# Designing a minibinder for a DUF995 domain-containing protein

How can a helical binder cover a patch of aromatic side chains while also accommodating the charges around it? That is the problem posed by this site, mostly strands and loops, on a DUF995 domain-containing protein from Hyphomicrobiales. Burying nonpolar surface is generally favorable, but polar groups that lose their water need new partners.

The target sequence: MRGWNSEARRASTRLKAGGLAILMASALAGAAAASTTAAADNGLPAGATPLSAAELYALYHDKSWQWPDGAGRMDTADRRFTAWVDGEKGKSWAEGRWQITDAGNLCFTADWHVGQEVFPARTCFAHRVAGGTIYQKKEPEGQWVVFRHAPLRADDEATKLVSEDIVSGRLDEFKSAPPALKQQAKQ

The starting binder, 68 residues long: MKKPLTVAELKQLIVEEIHAKMFGEKYVTDYGKDLRRRFRQSPPSSDPEIQKLVKIFKKMVASPEFLQ

The predicted pose of the binder on its target:
């Protein structure tokens, strides 16, 4: 016995090409302030809860995370993690996978290439939320820091997650460099 | 005389140093700080694998580059 199948030809409005651009006005009642004063004085406010795997996925999937001298990328395809660091006079790169958990963890399981050496590592960041603010800690035995304020601040670490792939092109350079380039400058 | 770091601990020290350079100062961990302190206190080792890892770590610390 089927339900219905036909429907709703309500009026529908179509816009022609061209015009666009309306973002929903974000009404900003400058309500800032008052409520959450999450001063992360030694870590975490009482009542903070883990981010879910779904929330971590929304934050990190298909993003590049910019670091001082490099970047890492979390691709949805194959949960691939790649990274490069290009500090003065030295290069390093990594390949592996990223994982997320309902316990609030983002982890990289990757091989770090440093010169001719390879260092396998699992690197985890814990995430908790309290009052809309996301706190993050690098494991093991890191300290809780604010990852994203509510509302977002320009200097939040979360602003360093970008959609552009700023990793793959640099990684190809590092992987295809001749061995002599990787050992240059013995002097 | 302090206890020497194991091979596994030296590998972790190298990884923590990579992470400190890569992620930045706010992500330095007490674990990494403890490994660095224990490294400074470690006696020399005759184990060739430890000697190799110590050489790698010292180059990383003495240079803005990881290895040359």

All structures and outcomes here are model predictions, and experiments might show otherwise. Each round mutates the parent sequence, meaning the best binder so far, and is compared with it.

## Round 1: T29I/F66Y

With T29I/F66Y, predicted binding weakens sharply. Binder T29, in the loop before helix 2, rests against target K138, P140, E141 and G142; isoleucine keeps only K138 and P140. Binder D30 and Y31 also lose their backbone hydrogen bonds to target E141. Position 66 makes no stable contact either way, so a disturbed fit around 29 is the likelier cause, though the mutations are not separated. The parent sequence stands.

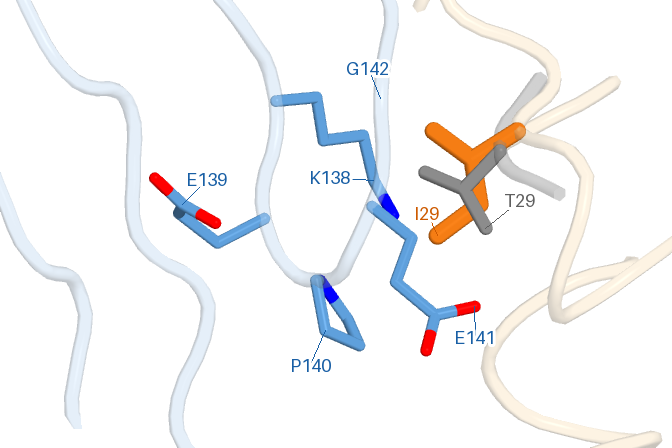
T29I beside target K138 and P140–G142, with the old side chain gray, the new one orange and target residues blue. These views use one predicted model apiece and draw its polar contacts as dashes; the text follows the consensus of the predictions, so the two can differ.

## Round 2: Y31G/L67F

Bottom line on Y31G/L67F: much poorer predicted binding. In helix 2, binder Y31 lies against target P140 and E141 and forms a backbone hydrogen bond with E141. Glycine only grazes E141, while loop position 67 stays off the interface. Losing the ring and loosening the helix could both contribute. Neither mutation is kept.

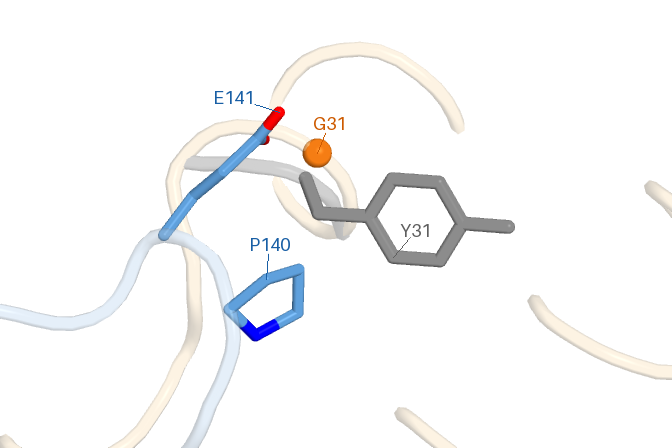
Y31G with target P140 and E141.

## Round 3: I14F

Binding affinity following I14F is predicted to be far lower. Both side chains meet target F119 from helix 1, so that contact does not explain the drop. Farther away, binder Y31 loses its packing against target E141. Perhaps the larger ring shifts how the binder sits. I14 stays.

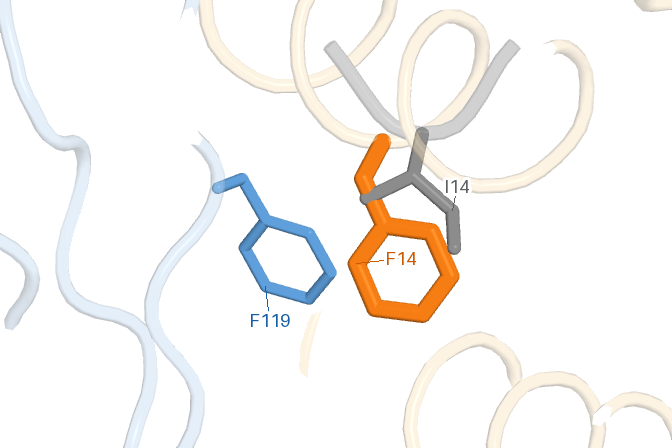
I14F next to target F119.

## Round 4: E16T/E65L

With E16T/E65L, modelled binding falls steeply. Binder E16, in helix 1, forms a salt bridge with target K138, whereas loop residue E65 only brushes target E88 and K89. The mutant cannot be placed reliably on the target, so its contacts are unknown. Removing the salt bridge is a plausible but unproven cause. Both mutations are dropped.

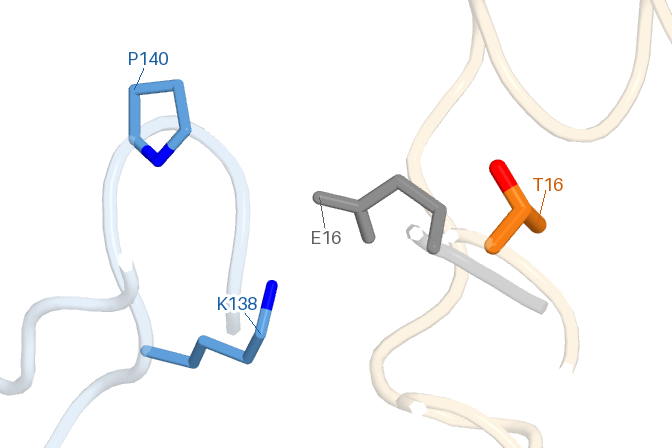
E16T with target K138 and P140.

## Round 5: T29Q/E65Q

Bottom line on T29Q/E65Q: binding is expected to be far poorer. Of the threonine's target partners, binder Q29 retains only G142, and binder D30 again loses its backbone bond to target E141. Position 65 gives up its marginal contacts. Both replacements for T29 are larger, suggesting limited room, although neither is tested alone. The parent sequence is unchanged.

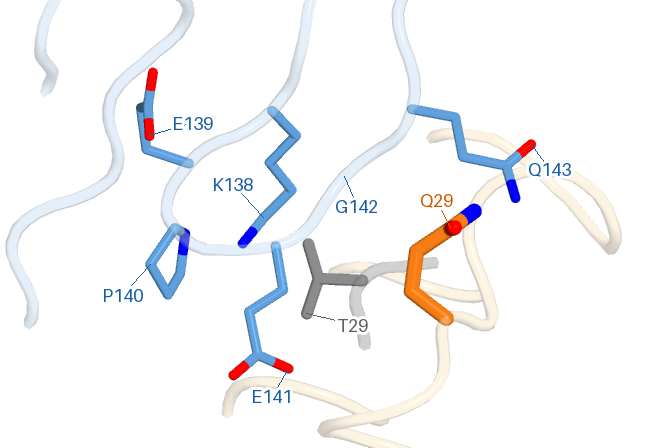
T29Q alongside target K138–Q143.

## Round 6: E16L/K26R

Binding affinity following E16L/K26R comes out much lower in the model. Binder R26, in the loop after helix 1, preserves the lysine's salt bridge to target E157, although neighboring Y27 slips off that residue. Binder L16 cannot pair with target K138 and makes no lasting contact, so suspicion again falls on position 16. The pair is discarded.

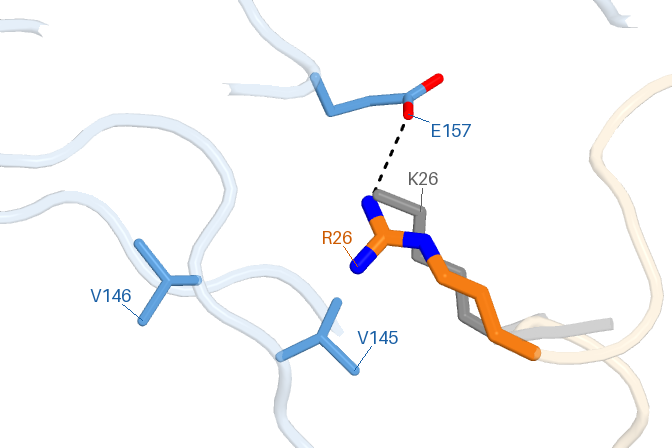
K26R with target V145, V146 and E157.

## Round 7: P4K/H19Q

With P4K/H19Q, predicted binding improves. Binder position 4, in the N-terminal loop, stays clear of the target. In helix 1, Q19 packs against and hydrogen-bonds to target T123 and K138, just as histidine does. A flexible amide may meet these partners more comfortably than a ring, but unchanged contacts cannot explain the gain or assign it to either mutation. This becomes the parent sequence.

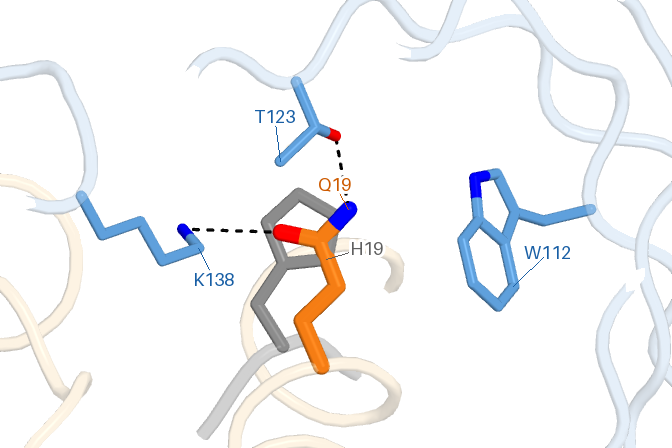
H19Q among target W112, T123 and K138.

## Round 8: E16R/D30N

Bottom line on E16R/D30N: poorer binding in the model. Binder R16 replaces the salt bridge with a positive charge near target K138, and binder Q19 loses its hold on that lysine. At the start of helix 2, N30 loses the aspartate's backbone bond to target E141. Either charge repulsion or the lost bond could be responsible. Neither mutation advances.

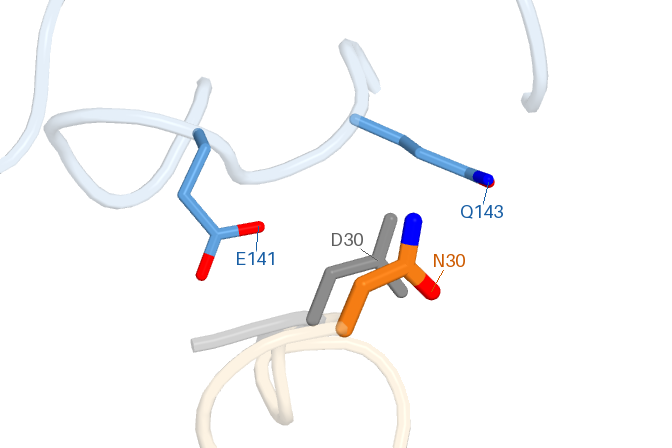
D30N near target E141 and Q143.

## Round 9: F23Y

Binding affinity following F23Y is computed to be lower. At the end of helix 1, either ring nestles against target W67, T123, F125 and K138. The added hydroxyl gains no hydrogen bond to the target, so it may pay the cost of shedding water without compensation. F23 remains.

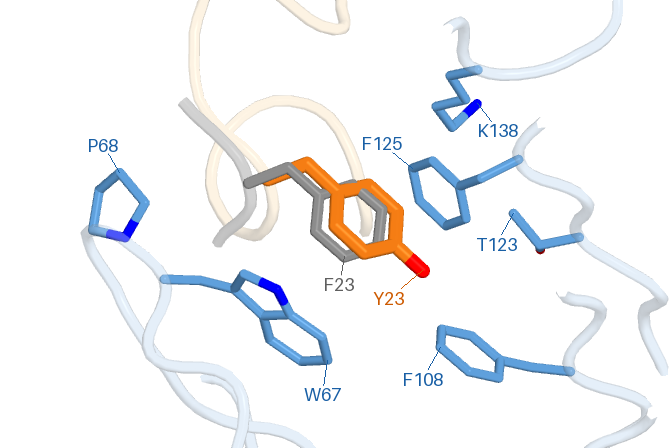
F23Y among target W67, F108, T123, F125 and K138.

## Round 10: I56A/A62I

With I56A/A62I, binding is expected to weaken. Binder I56, in helix 3, covers target E117 and F119; alanine scarcely reaches E117 and leaves F119. Loop position 62 only skims target K89 with either side chain, making lost nonpolar packing at 56 the likelier explanation. The parent sequence stands.

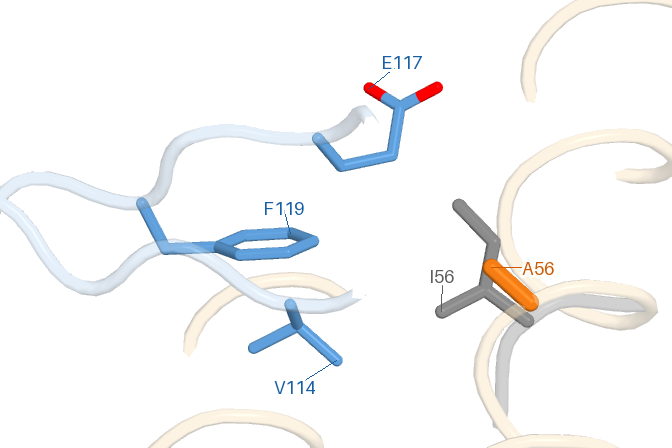
I56A with target V114, E117 and F119.

## Round 11: K26I

Bottom line on K26I: predicted binding is essentially unaffected. Binder I26 still packs against target E157 but gives up the salt bridge. It also removes a positive charge near target K160, so lost attraction and relieved repulsion may roughly cancel. With no clear gain, K26 stays.

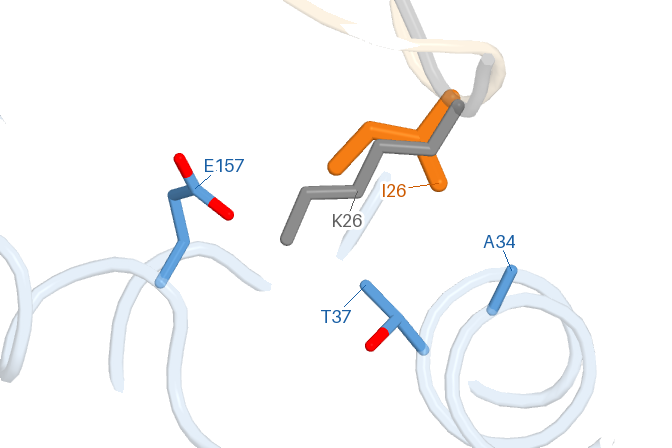
K26I with target E157, A34 and T37.

## Round 12: M60N

Binding affinity following M60N is predicted to be higher. In helix 3, binder M60 lightly touches target K89; asparagine does too, and also grazes target V114 and G115. Elsewhere, binder I14 gains packing against target V114, while binder T29 and K58 gain hydrogen bonds involving backbone atoms, to target P140 and K89 respectively. Binder K26 and Y27 lose some packing. The benefit may be indirect, through a better seating of the binder. M60N joins the parent sequence.

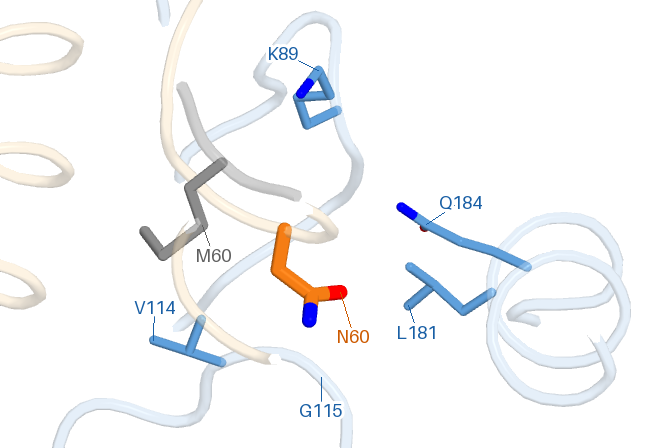
M60N near target K89, V114 and G115.

## Round 13: D30A/K52Y

With D30A/K52Y, modelled binding holds about steady. Binder A30 keeps the backbone bond to target E141, which needs no carboxylate, although binder Y31 loses its own. In helix 3, Y52 trades the lysine's salt bridge with target E117 for a hydrogen bond and packing. Both mutations may be tolerated, or their effects may offset. Neither is adopted.

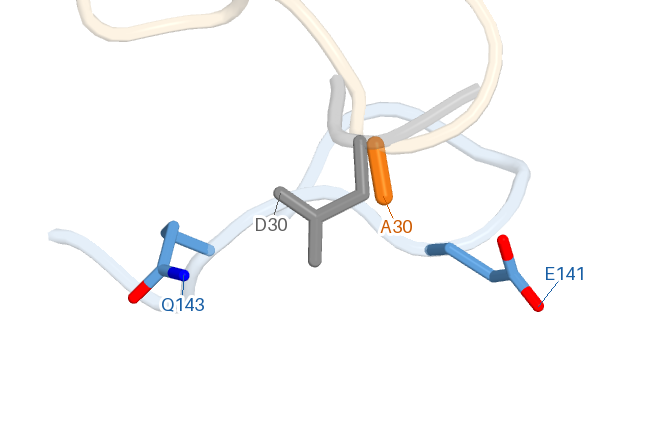
D30A beside target E141 and Q143.

## Round 14: Q19H/D30N

Bottom line on Q19H/D30N: poorer expected binding. Binder H19 keeps the hydrogen bonds to target T123 and K138 but lacks the packing against target W112 that Q19 has in the current parent sequence. Binder N30 keeps its backbone bond to target E141 this time, while Y31 loses its own. The result fits a preference for glutamine at 19, but D30N could also be responsible. Both are set aside.

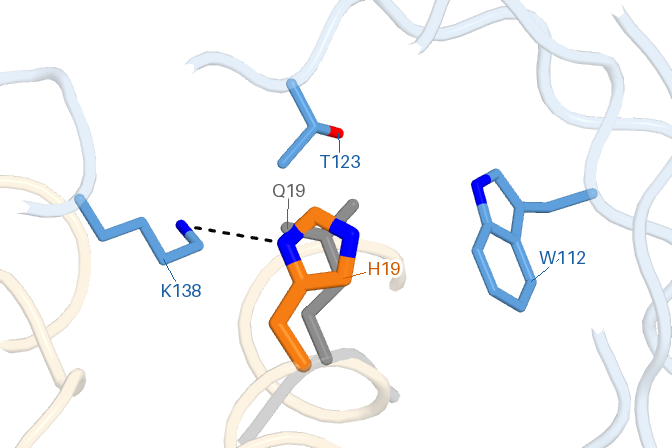
Q19H among target W112, T123 and K138.

## Round 15: I56R

Binding affinity following I56R is modelled as lower. Binder R56 gains a salt bridge to target E117 but leaves target F119, and binder I14 loses contact with target V114. As with alanine, nonpolar packing seems to be the missing ingredient, and the new ion pair apparently cannot replace it. I56 stays.

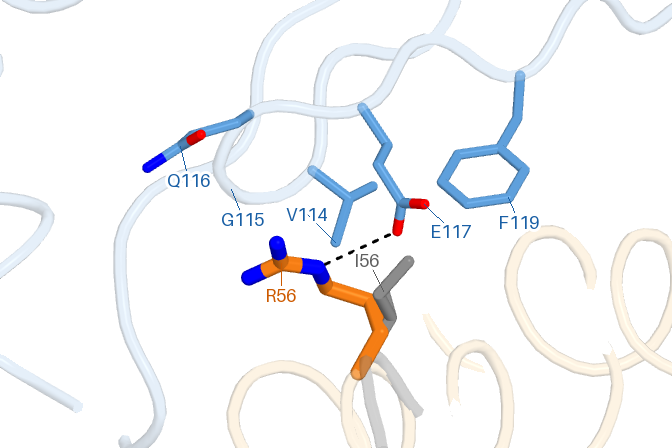
I56R alongside target V114–F119.

## The resulting design

The best design overall carries P4K/H19Q/M60N. It is predicted to bind better than the starting binder, with a confidently modelled interface.

Its sequence: MKKKLTVAELKQLIVEEIQAKMFGEKYVTDYGKDLRRRFRQSPPSSDPEIQKLVKIFKKNVASPEFLQ

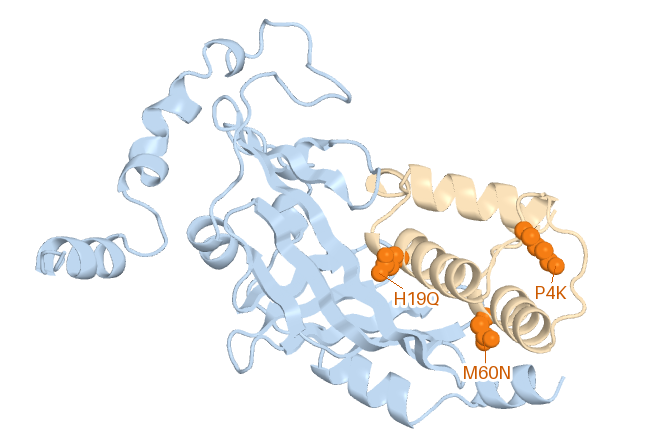
The final complex, with the target pale blue, the binder pale orange and side chains that differ from the start as orange spheres.

## What this target wants

The predictions favor a nonpolar face on binder helix 1: I14 against target V114 and F119, and F23, without a hydroxyl, against target W67, F108 and F125. Binder I18 and M22 cover target V85 and W112, and Y27 hydrogen-bonds to target Q136, though these positions are never varied. In helix 3, they favor an aliphatic side chain at 56 to cover target F119, and asparagine over methionine at 60.

Around target K138, the models favor an acid at binder position 16 and probably an amide at 19. Along target P140–G142, they favor compact T29, aromatic Y31 and intact backbone hydrogen bonds. These preferences rest on paired mutations and are less certain. The salt bridges from binder K26 and K52 appear replaceable.

The predictions argue against a bulky ring at 14, a polar addition to F23 and a small or charged residue at 56, and more tentatively against enlarging 29, glycine at 31 or removing the negative charge at 16.